Designing a minibinder against a flavodoxin domain-containing protein

The site on this flavodoxin domain-containing protein from a Candidatus Dojkabacteria bacterium posed a mixed chemical problem. Much of it was loop, where aromatic rings and glycine backbone lay close to acidic side chains. A binder had to cover the nonpolar surface while leaving the nearby polar groups with either partners or access to water.

Target sequence: MKKVLITYASLTGNTQFIATEIYDELVKNSDWDIIIKPINEFADAKELGKFDYIIIGASTWGDGDVAPGTEDIFEYIFNSDTDLSKTYLSYFGLGDKKYNEYNTAIVYIEEKITKNLDGKRIGKILQIDGYPNSENINIAVNWASENIELFNKKNT

Starting binder, 86 residues: GEEEAQRILKRLAAELERLAKETGSPEVIRLAEQLGDVVRRSKDRRNKADRAAVKELVRQLLKLVKNNPEVANTVIQIYIVFIGVQ

Predicted structure:
């Protein structure tokens, strides 16, 4: 049975809310072993390599930064010897188009996981503009459903 | 505007310093005072040096107070008002 992780870096709950909506949709429509867990609850970065597919979300803060307080966990993960070469990942971010560094945190996270840990991205990096209203939730859920189908086809 | 943000930041800085004293941690108290000093002296939240100082002080404080929600939330609110969130 394939193992799926939905994870997030969320300080004010918006990214967690989107991740939870994705989780609820995917669990309802599949028999896969799907868990949802915040990224800071992983004590060992090697636990990430136990998943066949990961959906990871983060919002962009300040001048294009990861959320304050999450800097050290991401640096730990990126500099770990974790091997994600057999793991597929999809990435979503929350941001605000009025900022020059729109959704740059999730792009940076994708770059580091791909470059440093050999993760394999499925689909486009989803860049959500604004809060988790009904339209943004539908965008995220549809995006996640499409990506997990692509992952499933790669493993048939 | 900038005047309203400065009023909010002054209130948040005073609250942070009060909460920091309640922790009894000399390092939390020192960092809270330093953050309050930057916030009170800054004339323009777009100032590059002031933004860098706020980001670094917030990072250090959150490492120390991650298990203290009152202090952590106050630090985060200063970040939101001074730096912003997307």
């Amino acid at each position: 049975m394939k193992k799926v992780l939905i994870t997030y870096a969320s300080l004010t709950g918006n990214t967690q809310f989107i991740a939870t909506e994705i989780y609820d949709e995917l669990v309802k429509n599949s028999d896969w072993d799907i868990i949802i867990k915040p990224i800071n609850e992983f004590a060992d970065a090697k636990e990430l390599g136990k998943f066949d597919y990961i959906i990871i979300g983060a919002s962009t803060w300040g001048d294009g930064d990861v959320a304050p307080g999450t800097e050290d966990i991401f640096e730990y993960i990126f500099n770990s010897d974790t091997d994600l070469s057999k793991t597929y990942l999809s990435y979503f971010g929350l941001g605000d188009k009025k900022y020059n560094e729109y959704n740059t945190a999730i792009v940076y996270i994708e770059e580091k996981i791909t470059k440093n840990l050999d993760g394999k991205r499925i689909g486009k990096i989803l860049q959500i503009d604004g809060y988790p209203n009904s339209e943004n939730i539908n965008i995220a859920v549809n995006w996640a459903s499409e990506n997990i189908e692509l992952f499933n086809k790669k493993n048939t | 505007g900038e005047e309203e943000a400065q009023r909010i930041l002054k209130r948040l800085a005073a609250e942070l310093e009060r909460l920091a004293k309640e922790t009894g941690s000399p390092e939390v108290i020192r960092l809270a005072e330093q953050l309050g000093d930057v916030v009170r002296r800054s004339k323009d939240r777009r100032n590059k040096a002031d933004r860098a100082a706020v980001k670094e002080l917030v990072r250090q404080l959150l490492k120390l107070v991650k298990n203290n929600p009152e202090v952590a939330n106050t630090v985060i609110q200063i970040y939101i008002v001074f730096i912003g969130v997307q």

Every structure and effect described here was computed, and none was measured.

In the starting model, the binder's third helix faced the acidic residues. Its Arg51 paired with target Asp63, Lys55 with target Asp63 and Asp65, and Lys63 with target Asp72. Binder Arg59 rested on target Glu71, and binder Leu62 on target Pro68 and Gly69. The fourth helix brought Ile76, Tyr79, Ile80 and Ile83 around target Trp61 and Gly62, and the tail, Gly84 to Gln86, ran along the target's loops. Each round made substitutions in the parent sequence, meaning the best binder up to that point, and was compared with it.

Round 1 put isoleucine in place of Tyr79, and the predicted effect was to reduce binding. The tyrosine had packed against target Trp61, Gly62 and Pro68, whereas the variant could not be placed reliably. A short, branched side chain probably could not span the surface that the flat ring had covered. The parent sequence stayed.

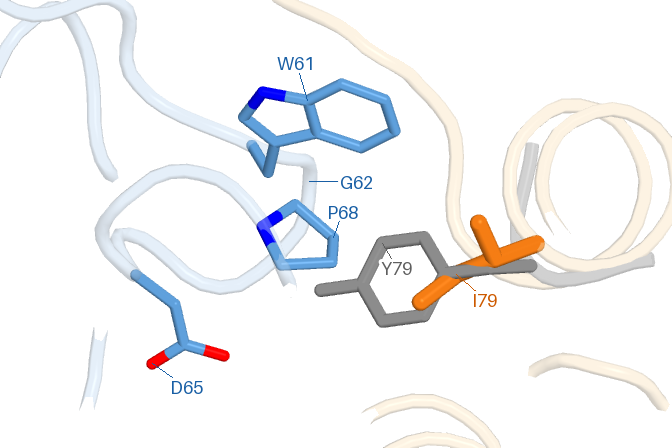
Isoleucine in place of Tyr79 near target Trp61, Gly62, Asp65 and Pro68, with the old side chain gray, the new one orange and target residues blue. Only one of the repeated predictions is pictured each time, with dashes for its possible hydrogen bonds; the text follows the consensus of the predictions, so the two can differ.

In round 2, asparagine in place of Arg51 left predicted affinity about level and was not adopted. The salt bridge to target Asp63 disappeared, as did that of binder Lys55 to the same residue, and binder Tyr79 and Ile83 came off target Gly62. Meanwhile binder Gln86 gained hydrogen bonds to the backbone of target Gly62 and Asp96, and packing on target Tyr102. These gains may have offset the losses.

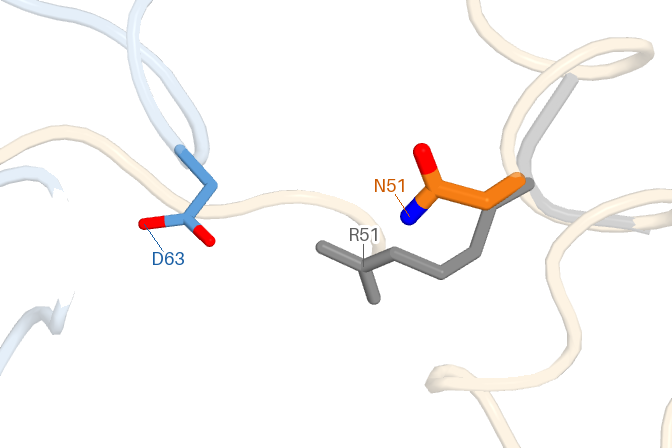
Asparagine in place of Arg51, with target Asp63.

Round 3 assessed leucine in place of Ile80, threonine in place of Ile83 and isoleucine in place of Val85, and the binder was predicted to fall far short of the parent sequence. Ile80 and Val85 had lain against target Trp61, and Ile83 against target Gly62. No dependable binding mode emerged, and no single substitution could be blamed. All were discarded.

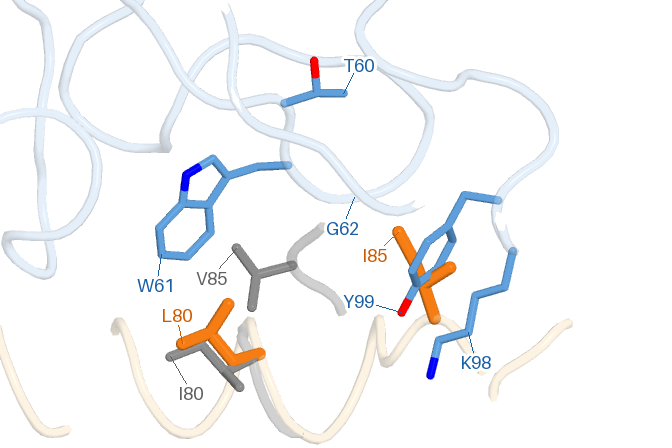
Isoleucine in place of Val85 and leucine in place of Ile80, laid onto the parent's pose near target Thr60, Trp61 and Gly62.

The round 4 variant, with phenylalanine in place of Arg51, leucine in place of Lys55 and alanine in place of Val85, was seemingly a much weaker binder when modelled, and was dropped. Its position on the target was uncertain. Nonpolar groups could not replace the salt bridges to target Asp63 and Asp65, and alanine offered less to target Trp61, but these possible costs were not separated.

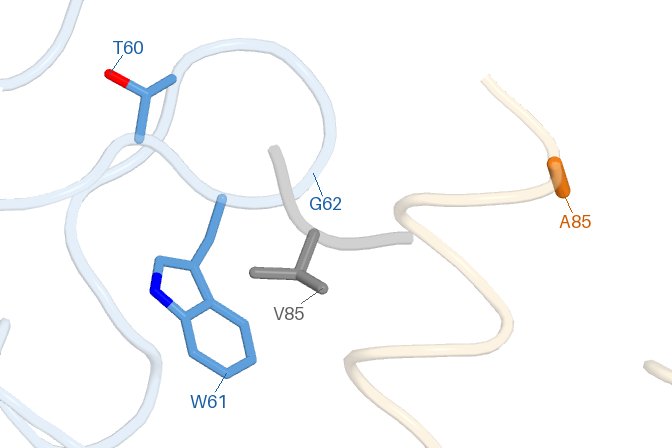
Alanine in place of Val85, laid onto the parent's pose beside target Thr60, Trp61 and Gly62.

When lysine was introduced in place of Val85 in round 5, the predicted complex was much tighter. Valine had packed only on target Trp61. Lysine kept that contact, reached target Thr12, and hydrogen bonded through its own backbone to target Tyr99, although binder Tyr79 lost touch with target Gly62. The long side chain probably lay along the ring and helped seat the tail, and no salt bridge was seen for it. This variant became the parent sequence.

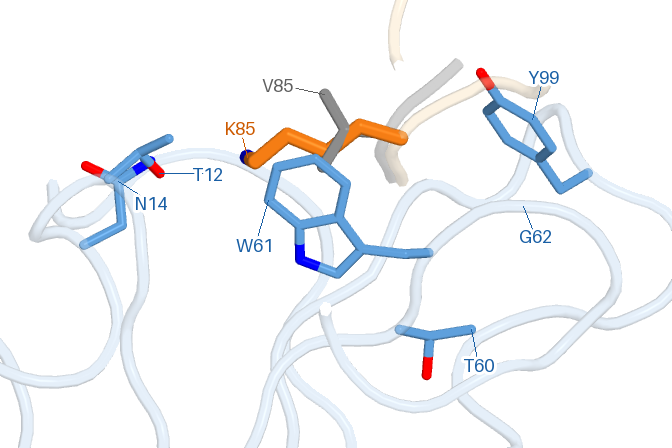
Lysine in place of Val85 among target Thr12, Asn14, Trp61 and Tyr99.

Round 6 put methionine in place of Gly84, which sharply reduced predicted binding. The glycine had made a backbone-to-backbone hydrogen bond with target Gly62, and without it the model found no convincing arrangement. Glycine allows close approach and unusual backbone angles, either of which the tail may have needed. Gly84 was retained.

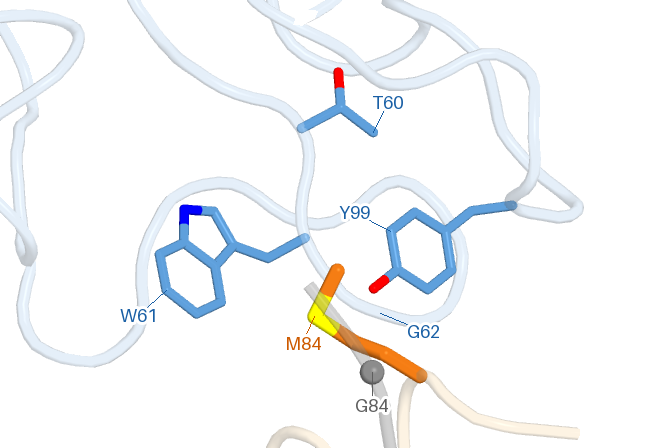
Methionine in place of Gly84 near target Trp61, Gly62 and Tyr99.

In round 7, alanine in place of Ile83, glutamine in place of Gly84 and alanine in place of Lys85 brought a large loss of predicted affinity. These positions had touched target Gly62, Thr12, Trp61 and Tyr99, and the variant had no reliable placement. Losing the glycine might have been enough, as in round 6, but trimming its neighbours could also have contributed. The set was rejected.

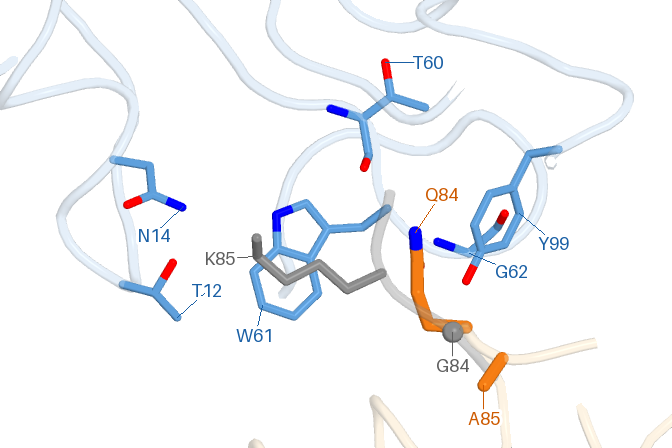
Alanine in place of Lys85 and glutamine in place of Gly84, laid onto the parent's pose near target Thr12, Trp61, Gly62 and Tyr99.

Round 8 assessed glutamate in place of the binder's Arg11, and the variant was predicted to perform like the parent sequence. Neither residue at this first-helix position made lasting contact with the target, which probably explained why reversing the charge mattered so little. It was not carried forward.

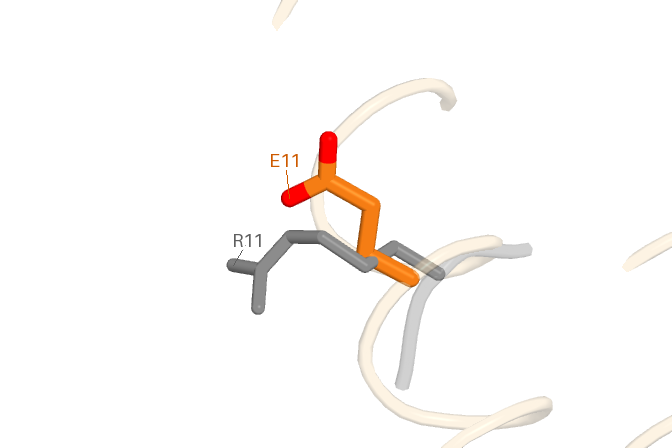
Glutamate in place of binder Arg11, with no target residue near enough to draw.

The round 9 variant carried glutamate in place of Lys55, isoleucine in place of Leu62 and tyrosine in place of Ile76, and appeared far weaker in the model. It could not be positioned with confidence. Glutamate might have been repelled by target Asp63 and Asp65, the lysine's former partners. Altered branching against target Pro68 and Gly69, or extra bulk against target Leu11 and Trp61, might equally have hurt. None was kept.

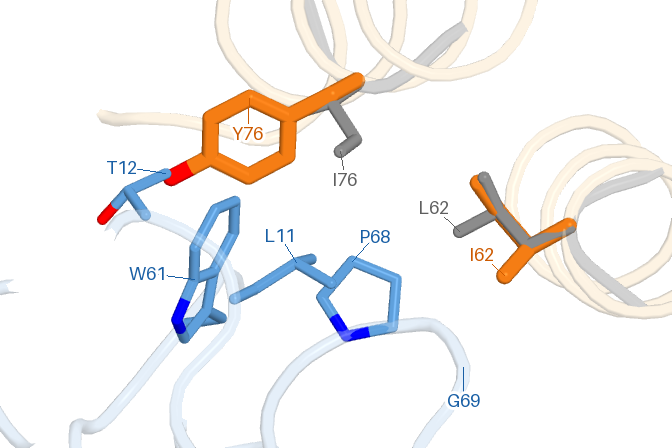
Tyrosine in place of Ile76 and isoleucine in place of Leu62, laid onto the parent's pose near target Leu11, Trp61, Pro68 and Gly69.

When leucine alone was introduced in place of Ile80 in round 10, the predicted complex was weaker. Leucine still touched target Trp61, but binder Ile76 no longer did. Binder Lys85 traded packing on target Thr12 for a hydrogen bond, and binder Tyr79 regained target Gly62. Moving the branch point apparently disturbed how the neighbours shared the tryptophan, so isoleucine stayed.

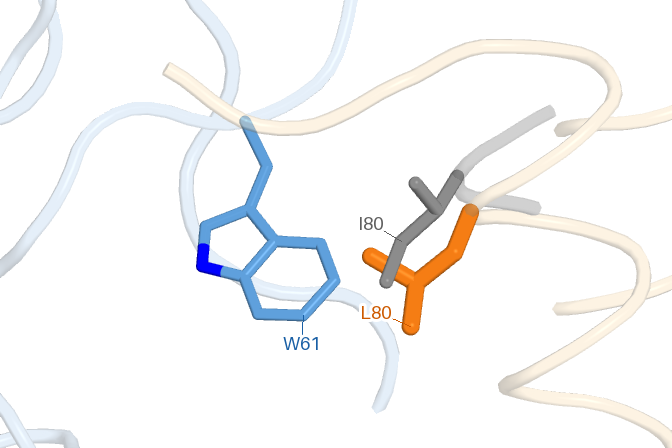
Leucine in place of Ile80 against target Trp61.

Round 11 put serine in place of Asp37, which did essentially nothing to predicted binding. This second-helix position had no persistent target contact before or after, and the parent sequence was left unchanged.

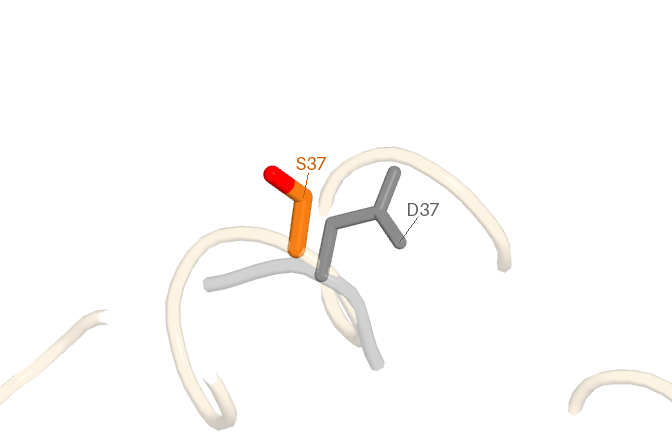
Serine in place of Asp37, with no target residue within drawing range.

In round 12, glutamine in place of Arg59, phenylalanine in place of Leu62 and tyrosine in place of Gln86 gave a steep drop in predicted affinity. In the parent, Arg59 lay on target Glu71 and by now also paired with target Asp72, while Leu62 covered target Pro68 and Gly69. Gln86 nestled among target Thr60, Gly95, Asp96, Tyr99 and Tyr102, hydrogen bonding to the backbone of target Thr60, Asp96, Glu101 and Asn103. A tyrosine could hardly have reproduced that network, though its share of the loss was unknown. The variant lacked a credible binding mode and was set aside.

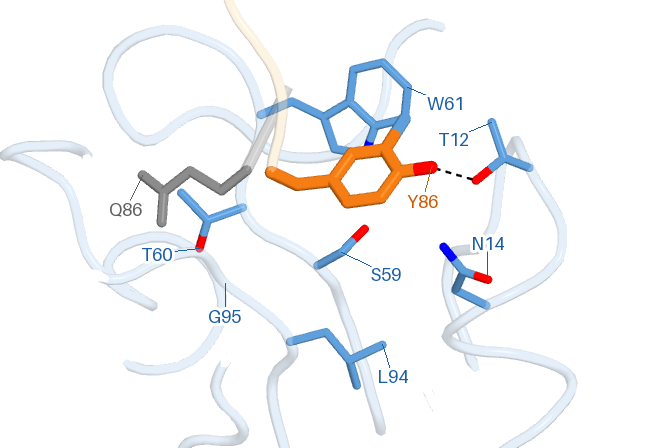
Tyrosine in place of Gln86 near target Thr60, Trp61, Leu94 and Gly95.

Round 13 assessed histidine in place of Tyr79 with methionine in place of both Ile80 and Ile83, and the binder was predicted to underperform badly. The new residues kept the old partners, target Trp61, Pro68 and Gly62, but the backbone of binder Lys85 lost its hydrogen bond to target Tyr99. That loss explained the size of the effect only in part, if at all. The parent sequence stood.

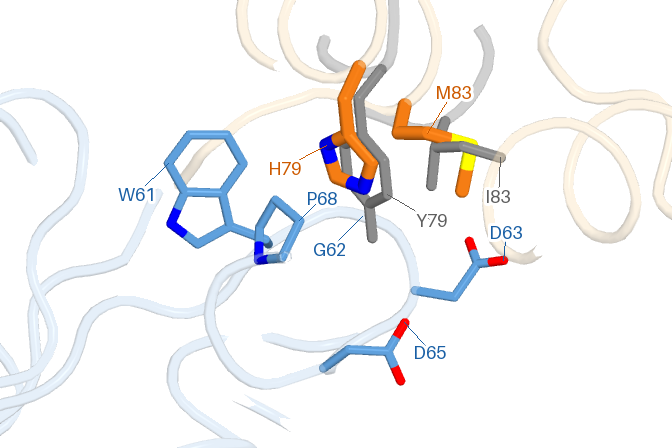
Histidine in place of Tyr79 and methionine in place of Ile83 near target Trp61, Gly62 and Pro68.

The round 14 variant, with glycine in place of Asp37, lysine in place of Arg41 and serine in place of Lys85, was modelled as a much poorer binder and was not kept. Positions 37 and 41 made no regular contact either way. Serine only grazed target Tyr99 and gave up the lysine's packing on target Thr12 and Trp61. That was the likeliest cause, although glycine could also have loosened the second helix.

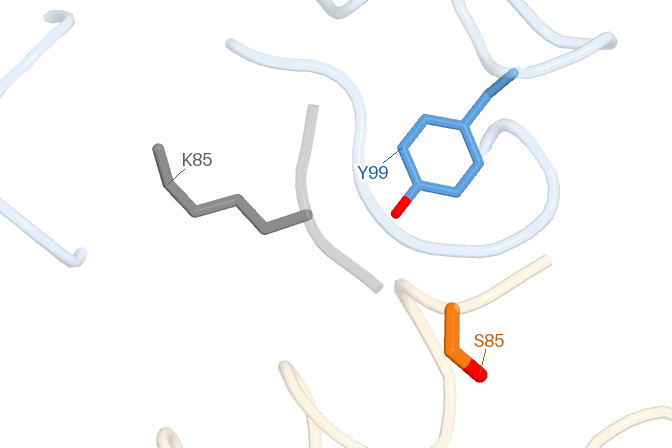
Serine in place of Lys85 near target Tyr99, with the parent binder laid onto the variant's pose.

When round 15 introduced arginine in place of Lys10, histidine in place of Asn68 and leucine in place of Ile83, the predicted complex was tighter. Binder positions 10 and 68 had no sustained target contact before or after, and leucine only brushed target Gly62, where isoleucine had packed. However, binder Tyr79 returned to target Gly62, and binder Lys55 gained packing on target Asp65. The helices may have settled more closely, but no one substitution could be credited. All three entered the parent sequence.

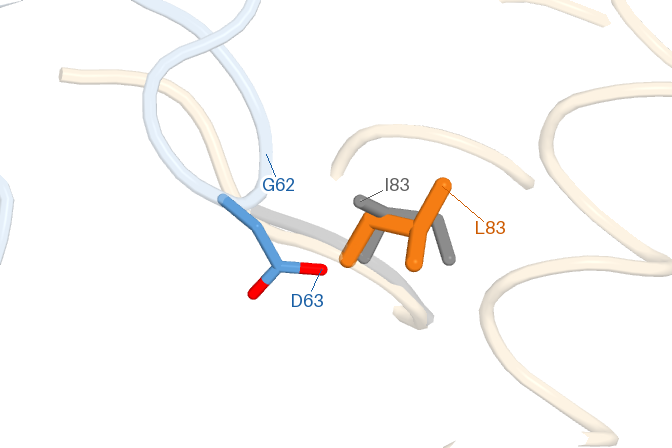
Leucine in place of Ile83 beside target Gly62 and Asp63.

Round 16 put asparagine in place of Arg59, and the predicted effect was weaker binding. Packing on target Glu71 and the salt bridge to target Asp72 gave way to a hydrogen bond with the backbone of target Gly69. Binder Lys55 also lost its packing on target Asp65. A short, neutral amide seemed a poor match for this acidic patch, and arginine remained.

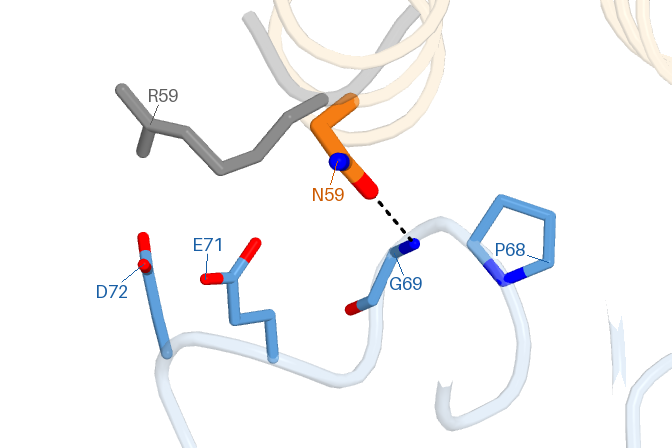
Asparagine in place of Arg59 near target Pro68, Gly69, Glu71 and Asp72.

In round 17, isoleucine in place of Arg51, lysine in place of Arg59 and leucine in place of Ile76 produced a large predicted loss of affinity. The original residues had engaged target Asp63, target Glu71 and Asp72, and target Leu11 and Trp61, respectively. With no trustworthy structure for the variant, the cause stayed unresolved, and the substitutions were dropped.

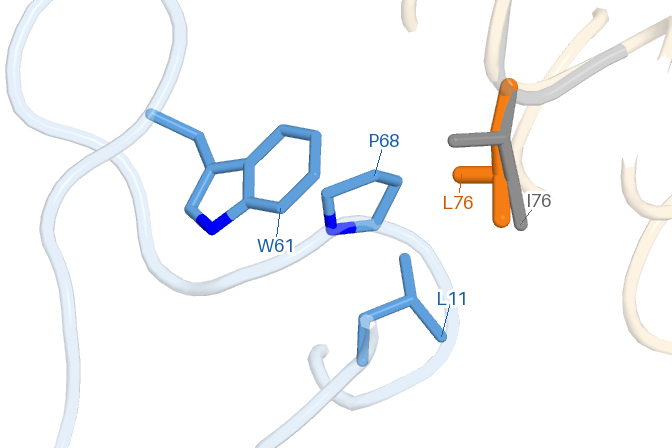
Leucine in place of Ile76, laid onto the parent's pose near target Leu11, Trp61 and Pro68.

The best design overall was the round 15 variant, which carried Arg10, His68, Leu83 and Lys85. It was predicted to bind far better than the starting design, and its interface was modelled with confidence.

Final sequence: GEEEAQRILRRLAAELERLAKETGSPEVIRLAEQLGDVVRRSKDRRNKADRAAVKELVRQLLKLVKNHPEVANTVIQIYIVFLGKQ

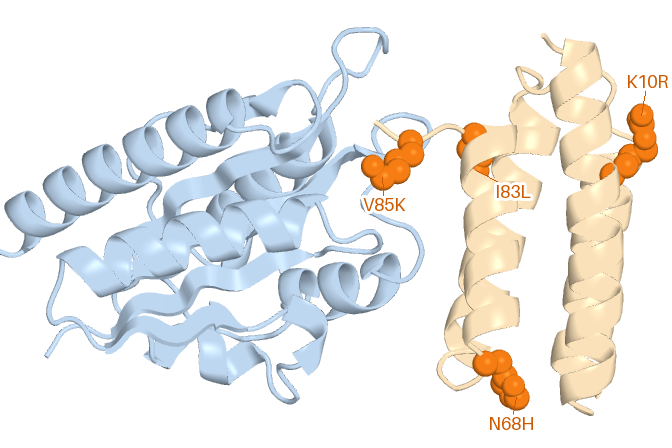
The whole final complex, with the target pale blue, the binder pale orange and the side chains that differ from the start as orange spheres.

The predictions favored a binder whose tail fitted closely along the target's loops, with glycine at 84 beside target Gly62 and a long lysine at 85 across target Thr12 and Trp61. Glutamine at 86 supplied hydrogen bonds to the target backbone, though it was never varied alone. Around target Trp61 they favored exact shape, with a tyrosine ring at binder position 79 and isoleucine at 80. Binder Ile76, Leu62 and Leu83 accompanied these, but were changed only in combinations.

Opposite the target's acidic residues, the predictions favored long, positive side chains, most clearly arginine at 59. Binder Lys55 and Lys63 also formed salt bridges, while Arg51 could give way to asparagine. The substitutions tried singly at binder positions 11 and 37, away from the interface, made little difference. The things to avoid were bulk at 84, a small side chain at 85, isoleucine at 79, leucine at 80 and a short, neutral residue at 59.